Side-chain changes in a minibinder designed against Hoeflea heme oxygenase

A binder for this site on Hoeflea heme oxygenase had to cover a largely helical surface where aromatic side chains, small residues and charged groups lie close together. The chemical problem was to bury the nonpolar parts without crowding them or leaving polar groups unpaired. All structures and outcomes were computed, so each change in binding is a prediction rather than a measurement.

Target sequence: MGDFATAGAYAAYVRKTHRFRRCIEAALCDTVDSGWTLDPIAGLAGRDLADLGLSPLPKADVPPWSPSPAARLGAAYVLEGSALGARLLLQRAQAIGLRQDFGARHLAHQSADPRRWRAFLTVLEALPDEMHQAAVAAAGDAFRLAFSIYSETADEFAPTDRSYQL

Starting binder, 83 residues: MSEELKEMEKELEEIERELEEAEEGEKPEVSKDFLERIYERLYRLLERLMEAGEKYRYYAPLFFYVAAFLMEVQEALKEAERR

Predicted structure:
């Protein structure tokens, strides 16, 4: 894959990451205290899109999320897990000329604290046994949302499908 | 680490090796048919990771790695079709 194809792949990734995070972070921001502070990146991904001259994707329909603390932790597991690859992706973005303050802002943020994942797992492991099923169910819902967004083809992705062919 | 996770990691490594080998030739053109096969394997792998239920704590990083790889193959297929 060449440099230009890699730039196109990054653009698609950021648009889909922005869509995913925008939906799920909004659904989780107003819920009760779960013992873990969500790390929002939707705004940073949106600024990265603006740097790249890209339009955001339409917001996806997301069913209401359960307000339980266990469900919040289950969803947060997917969000924190999505951050683990950010250091590699940041390096790839930098290789095509993007920077921590231009186009790759959300990746720099996600990779800033390498201890965050282990700290989160400690909180998740402290969850009482009777609450694990709710956490697993919410994680499943988050994975299904991510699968639908990230596996989506370009035709659903581009409302003005033929106008960008150059 | 579960036996299922090990199988999925092996499949991913095989996919990466096959793609690397296809790109190392003197003409590093990758056929559309080859890319479509790689796409299907990544799509199935992502689907398996989504369905992995109670093993999510070990699968989340792998899921998003595979999702990023699928994005790269999707873009390569779009380039191949725009010819």
């Amino acid at each position: 894959m060449g440099d230009f194809a890699t730039a196109g792949a990054y653009a698609a990734y950021v648009r889909k990451t922005h869509r995913f995070r925008r939906c799920i972070e909004a659904a989780l921001c107003d819920t009760v205290d779960s013992g873990w502070t969500l790390d929002p990146i939707a705004g940073l991904a949106g600024r990265d899109l603006a740097d790249l001259g890209l339009s955001p994707l339409p917001k996806a329909d997301v069913p209401p999320w359960s307000p339980s603390p266990a469900a919040r932790l289950g969803a947060a597991y997917v969000l924190e897990g999505s951050a683990l690859g950010a250091r590699l992706l940041l390096q790839r973005a930098q290789a095509i000329g993007l920077r921590q303050d231009f186009g790759a802002r959300h990746l720099a943020h996600q990779s800033a604290d390498p201890r965050r994942w282990r700290a989160f797992l400690t909180v998740l492991e402290a969850l009482p046994d009777e609450m694990h099923q709710a956490a697993v169910a919410a994680a499943g819902d988050a994975f299904r949302l991510a699968f639908s967004i990230y596996s989506e083809t370009a035709d659903e992705f581009a409302p003005t499908d033929r106008s960008y062919q150059l | 680490m579960s036996e299922e996770l090990k199988e999925m990691e092996k499949e991913l490594e095989e996919i990466e090796r096959e793609l690397e080998e296809a790109e190392e030739g003197e003409k590093p053109e990758v056929s559309k048919d080859f890319l479509e096969r790689i796409y299907e394997r990544l799509y199935r792998l992502l689907e398996r990771l989504m369905e992995a239920g109670e093993k999510y704590r070990y699968y989340a990083p792998l899921f998003f790695y595979v999702a990023a790889f699928l994005m790269e193959v999707q873009e390569a297929l779009k380039e191949a079709e725009r010819r």

The starting design met the target mainly through its second and third helices. Each step applied script-chosen mutations to the current lead, initially this design, and was judged against it. Mutated positions always belong to the binder, and target residues are identified as such.

Step 1 was Y56N+A60K. Y56, in the loop before helix 3, lay against target Y77 and hydrogen-bonded to it through the backbone. A60, in helix 3, made a similar bond and nestled against target Y77, G81 and F143. The predicted effect was negative, and the pair was dropped. No reliable complex emerged. A long, charged lysine would plausibly fit poorly in the alanine's tight space, although the mutations were not separated.

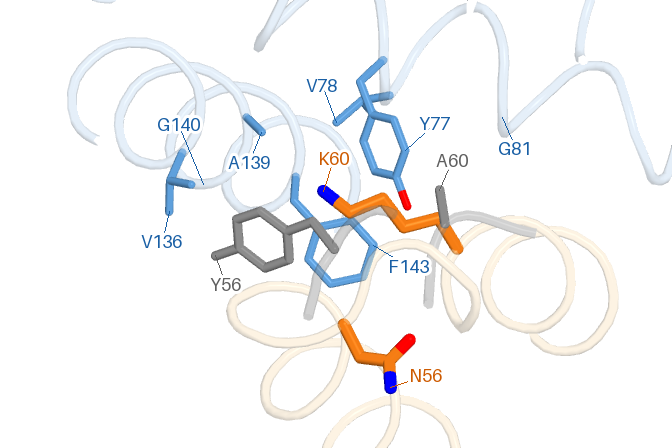
A60K and Y56N near target Y77, G81 and F143, with old side chains in gray, new ones in orange and target residues in blue. In every panel, a dashed line is a polar contact in that particular model; only those that persist from model to model count as bonds in the text.

Step 2, F63L+F64H, replaced neighboring rings in helix 3. F63 rested on target F143, A146 and F147, while F64 reached target F20, V78, S82, A146 and Y150. The variant was expected to be a weaker binder and was set aside. Its position on the target was uncertain. Leucine offers less surface and histidine is more polar, so either could have compromised this mostly nonpolar patch.

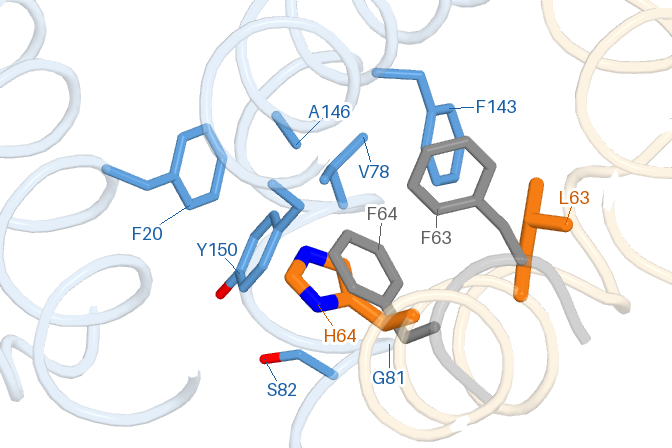
F64H and F63L among target F20, V78, F143, A146 and Y150.

Step 3 combined F64W+E75Q+K78Y. Besides F64 in its pocket, this involved two residues late in helix 3: E75, against target G8, A9 and A12, and K78, against target A154. Predicted binding was weaker, leaving the lead unchanged. The model could not settle on a bound arrangement. Tryptophan may have been too large for the pocket, but the other mutations could also have contributed.

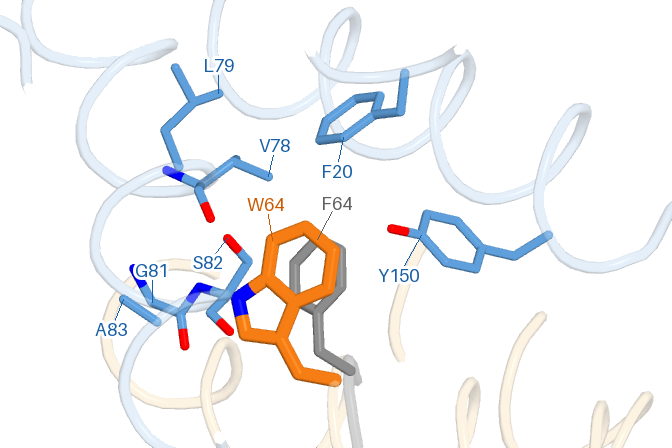
F64W, laid onto the earlier design's pose, with target F20, V78, S82 and Y150.

In step 4, A67E+E75P, the original A67 of helix 3 touched target Y150, and E75 covered target G8, A9 and A12. By the model, this variant was less likely to bind, and it was discarded. No dependable pose was obtained. Glutamate may have pressed a charge against the tyrosine ring, and proline this far into a helix would be expected to disrupt its backbone hydrogen bonds.

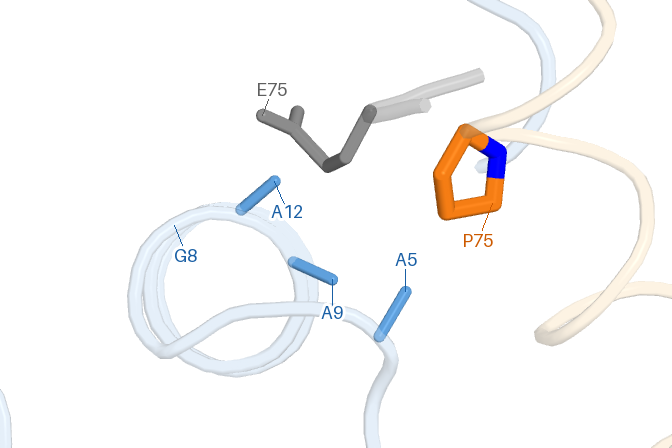
E75P beside target A5, G8, A9 and A12.

Step 5 introduced E54R+Y56A. E54, in helix 2, only grazed target V136, whereas Y56 had its ring contact and backbone bond with target Y77. Predicted binding was essentially unchanged, and neither mutation was kept. R54 reached target G140 but approached the like charge of target R144. A56 made little contact with target Y77, while binder P61 gained target G81. The ring at position 56 appeared dispensable, which pointed toward A60K as the likelier problem in step 1.

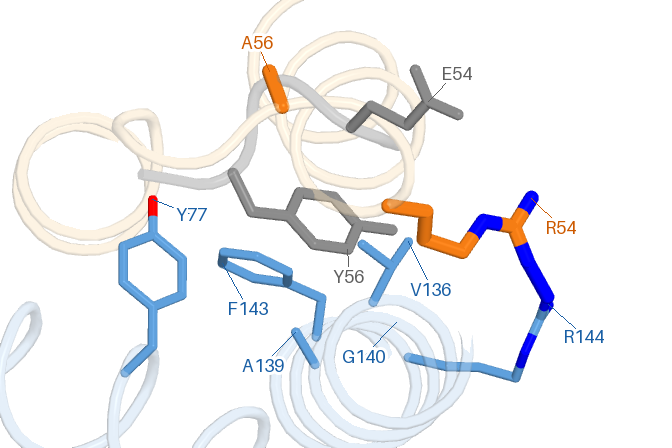
Y56A and E54R with target Y77, V136, G140 and R144.

Step 6 was R57P, at the start of helix 3. The arginine formed a salt bridge with target E125 and a backbone hydrogen bond with target Y77. The predicted effect was strongly positive, and this variant became the current lead. P57 retained the backbone bond and laid its ring against target Y77, and binder P61 gained target G81. The salt bridge disappeared, as did hydrogen bonds from binder Q74 to target K16 and S151. Proline suits the first turn of a helix, and it probably stiffened this segment while adding a nonpolar contact.

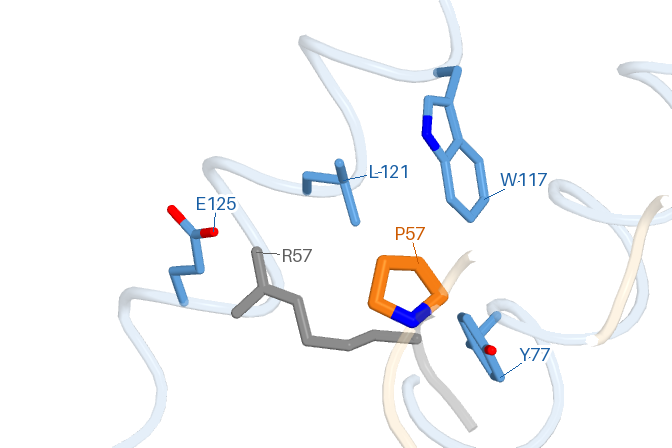
R57P with target Y77, W117, L121 and E125.

Step 7, F69A, removed a helix 3 ring that touched target G2. The model found binding about as likely as before, so F69 stayed. A69 contacted target M1, binder Q74 gained a hydrogen bond to the backbone of target E152, and binder E72 came near the like charge of target D3. The ring's contact with the target's chain end apparently mattered little.

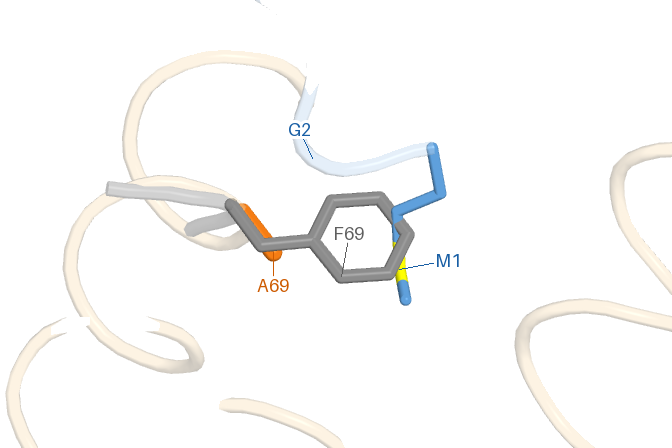
F69A beside target M1 and G2.

Step 8 paired A68I+M71I in helix 3. A68 touched target Y13, and M71 lay across target A12, Y13, K16 and Y150. The variant was expected to be a stronger binder, and both mutations were carried forward. I68 extended to target L89 while keeping target Y13, and I71 held the methionine's partners except target A12. Binder Q74 recovered its bonds to target K16 and the backbone of target S151. Fuller nonpolar packing was a plausible cause, though neither isoleucine was introduced alone.

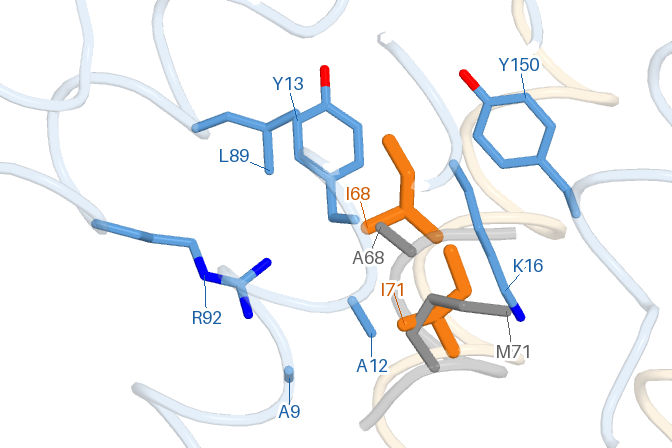
M71I and A68I with target A12, Y13, K16, L89 and Y150.

Step 9, I71V, shortened the side chain lying against target Y13, K16 and Y150. The predicted effect was neutral, and I71 was retained. V71 touched target A12 instead, and binder Y39 lost contact with target T153. The contacts did not explain why this cost so little, but a smaller branched residue was evidently tolerated.

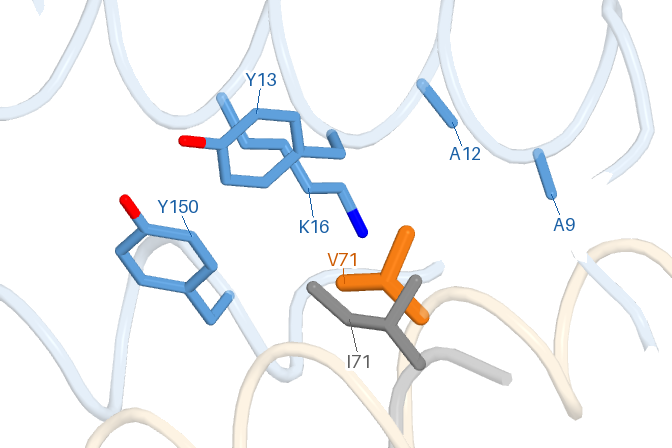
I71V with target A12, Y13, K16 and Y150.

Step 10 was E54A+E72A+E79D. In the current lead, E54 touched target G140 and formed a salt bridge with target R144. In helix 3, E72 paired with target R92, and E79 had no lasting partner. Predicted binding hardly moved, and the mutations were not adopted. Both alanines merely brushed the target, D79 remained unengaged, and binder Y59 lost a backbone bond to target Y77. The salt bridges seemed to contribute little, perhaps because water competes well for exposed charges.

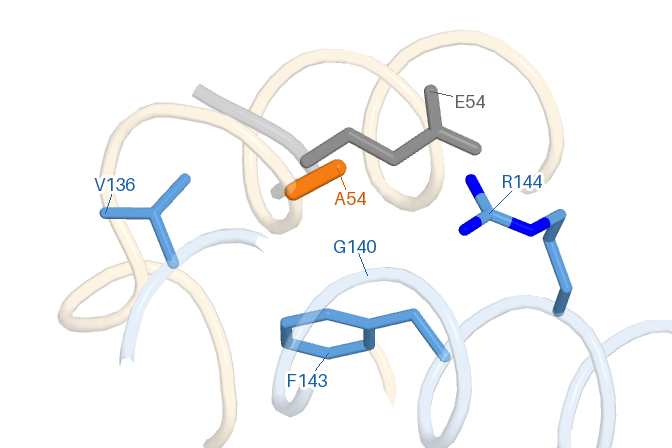
E54A with target V136, G140, F143 and R144.

Step 11 brought together L46F+E47L+I71Y. L46 and E47, in helix 2, both leaned on target F147, and I71 met target Y13, K16 and Y150. This variant was much less likely to bind, by the model, and was rejected. It could not be placed reliably on the target. Rings at positions 46 and 71 may have crowded spaces that had held aliphatic side chains, but no single mutation could be blamed.

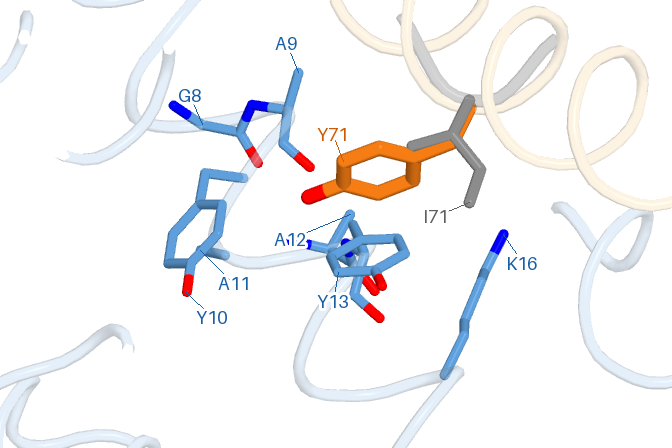
I71Y, laid onto the earlier design's pose, near target A9, A12, Y13 and K16.

Step 12, E47K, reversed the charge of a residue resting on target F147. No appreciable change in binding was predicted, and the lead stood. K47 kept that contact, binder E54 gained packing with target R144, and binder Q74 lost target T153. The contact probably relied on the methylene groups common to glutamate and lysine.

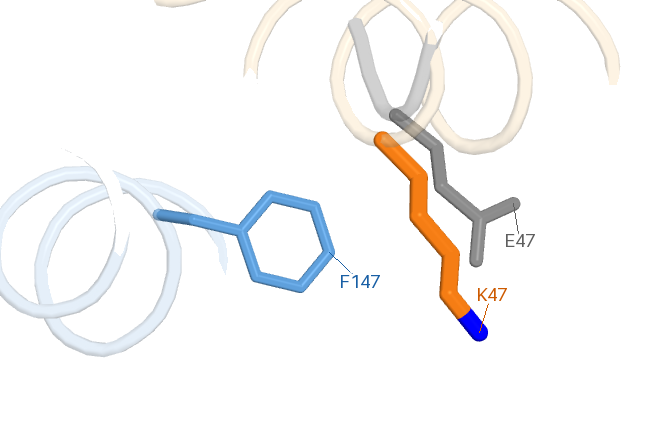
E47K beside target F147.

Step 13 was E23K+A52V+E54T. Neither E23 in helix 1 nor A52 in helix 2 had a persistent target contact in the current lead, while E54 touched target G140 and paired with target R144. Predicted binding was stronger, and the triple mutant became the current lead. K23 and V52 stayed clear of the target, but T54 settled against target V136, A139 and F143. A backbone bond to target Y77 appeared at binder G53 as those from Y58 and Y59 vanished. Binder P57 gained target L121, binder K78 paired with target D155, and binder Y39 lost target T153. Threonine's compact branch may have suited this nonpolar patch, although indirect effects of the other mutations could not be excluded.

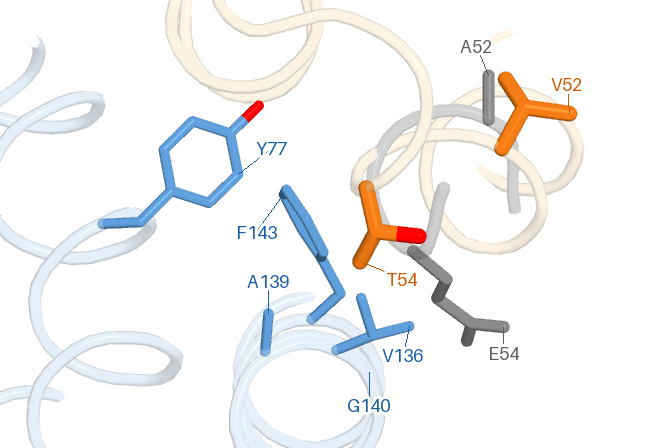
E54T and A52V near target Y77, V136, A139 and F143, with the old binder laid onto the new pose.

Step 14, Y56G, removed the side chain from a loop residue now bonded to target Y77 only through its backbone. The variant was expected to bind about equally well and was not taken forward. G56 preserved the bond, though binder P57 lost its own and binder K78 lost its salt bridge. As in step 5, the tyrosine ring seemed unnecessary.

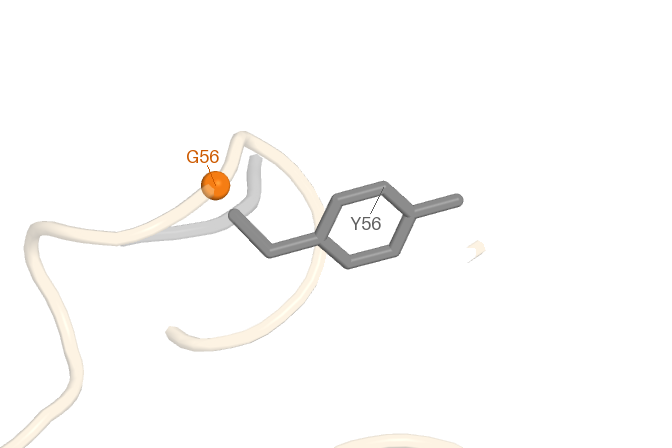
Y56G, with no target residue close enough to be drawn.

Step 15 applied Y58I+F63V+F64V to helix 3. Y58 lay against target W117, F63 against target F143, A146 and F147, and F64 in the pocket between target F20 and Y150. The predicted effect was strongly negative, and the lead was kept. No trustworthy complex resulted. These short, branched replacements probably left aromatic-sized gaps and may also have destabilized the helix.

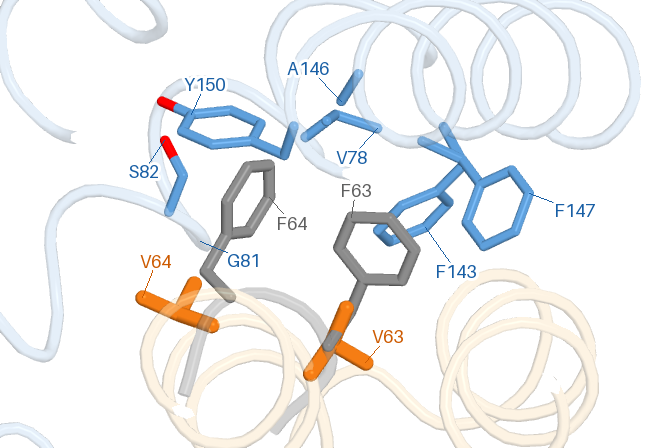
F64V and F63V with target V78, F143, A146, F147 and Y150.

Step 16, V30L+I38L+A76E, altered two positions in helix 2 and one in helix 3, none in regular contact with the target. Predicted binding stayed level, and none was retained. The new residues were likewise unengaged, consistent with the neutral result. Elsewhere, binder Y58 gained target L84, while binder E72 and K78 lost target F4 and D155, respectively.

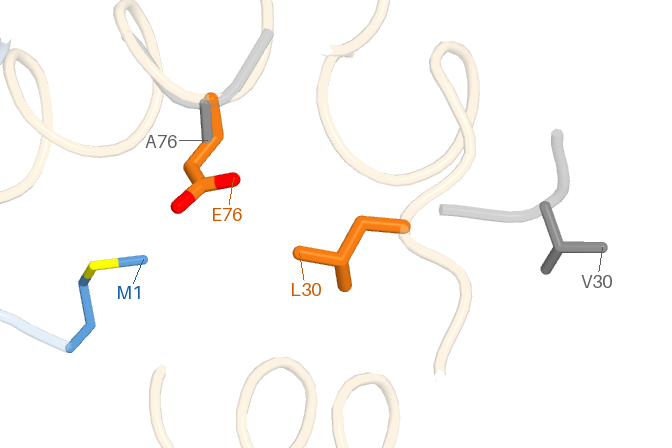
A76E and V30L, shown with target M1.

Step 17 was F64L+E72D. F64 contacted target F20, V78, S82, A146 and Y150, and E72 touched target F4. The variant was expected to be a weaker binder and was dropped. L64 reached only target S82 and Y150, and D72 sat near the like charge of target D3. Binder A60 gained target G81, but binder P61 lost target W117 and the K78 salt bridge disappeared. Because position 72 had tolerated alanine, an underfilled pocket was the likelier explanation, with repulsion possibly adding to it.

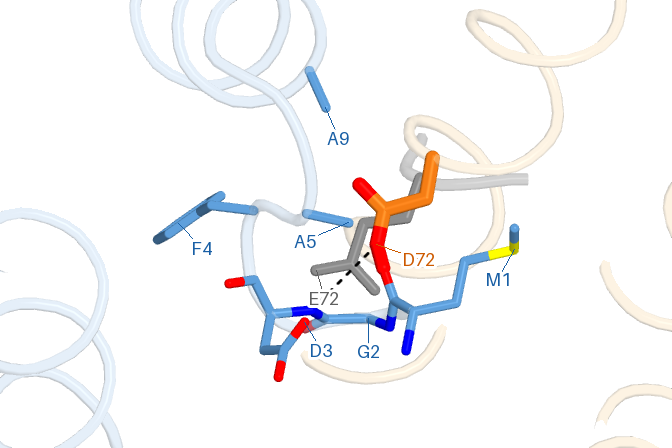
E72D near target M1, D3, F4 and A9.

Step 18 revisited E47K in the current lead, where E47 still rested on target F147. The predicted effect was again neutral, and E47 remained. Lysine preserved the contact, while binder K78 lost its pairing with target D155. The sign of the charge at position 47 again appeared unimportant.

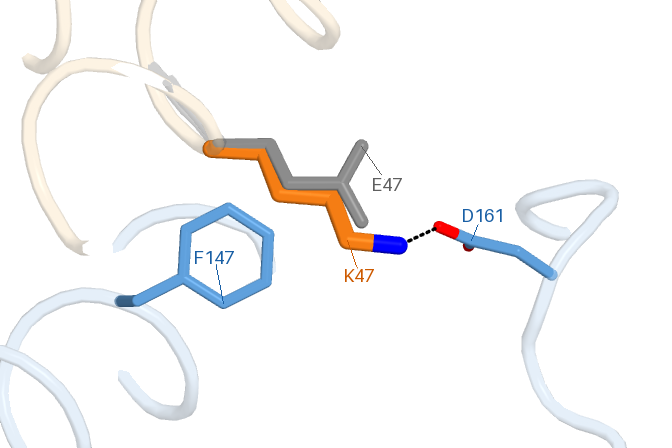
E47K with target F147 and D161.

The best design overall was that of step 13, carrying E23K+A52V+E54T+R57P+A68I+M71I. Its interface was modelled with confidence, and it was expected to be a much stronger binder than the starting design.

Final sequence: MSEELKEMEKELEEIERELEEAKEGEKPEVSKDFLERIYERLYRLLERLMEVGTKYPYYAPLFFYVAIFLIEVQEALKEAERR

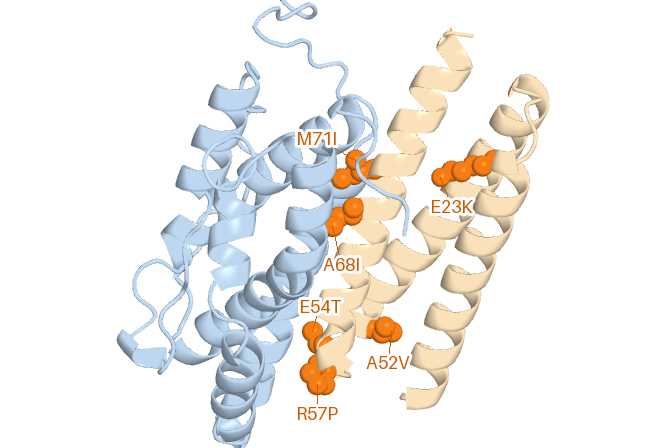
The final complex, with the target in pale blue, the binder in pale orange and side chains that differ from the start as orange spheres.

The predictions favored a nonpolar face centered on helix 3. Binder F63 covered target F143, A146 and F147, supported by L46 and M50 from helix 2, and binder F64 filled the pocket bounded by target F20, V78 and Y150. Every variant replacing F64 had weaker predicted binding, though each carried other mutations. Near target Y77, the model favored proline at binder position 57, the only gain traced to one mutation, together with backbone hydrogen bonds and a small residue at 60. Threonine at 54, against target V136, A139 and F143, and isoleucines at 68 and 71, against target Y13, belonged to favorable combinations, with valine also tolerated at 71.

Binder positions 47, 56 and 69 were permissive, and the salt bridges tested appeared expendable. The combinations that the predictions disfavored suggested avoiding charge at the close-fitting positions 60 and 67, added rings at 46 and 71, proline well inside helix 3, and smaller, larger or more polar substitutes for the central phenylalanines.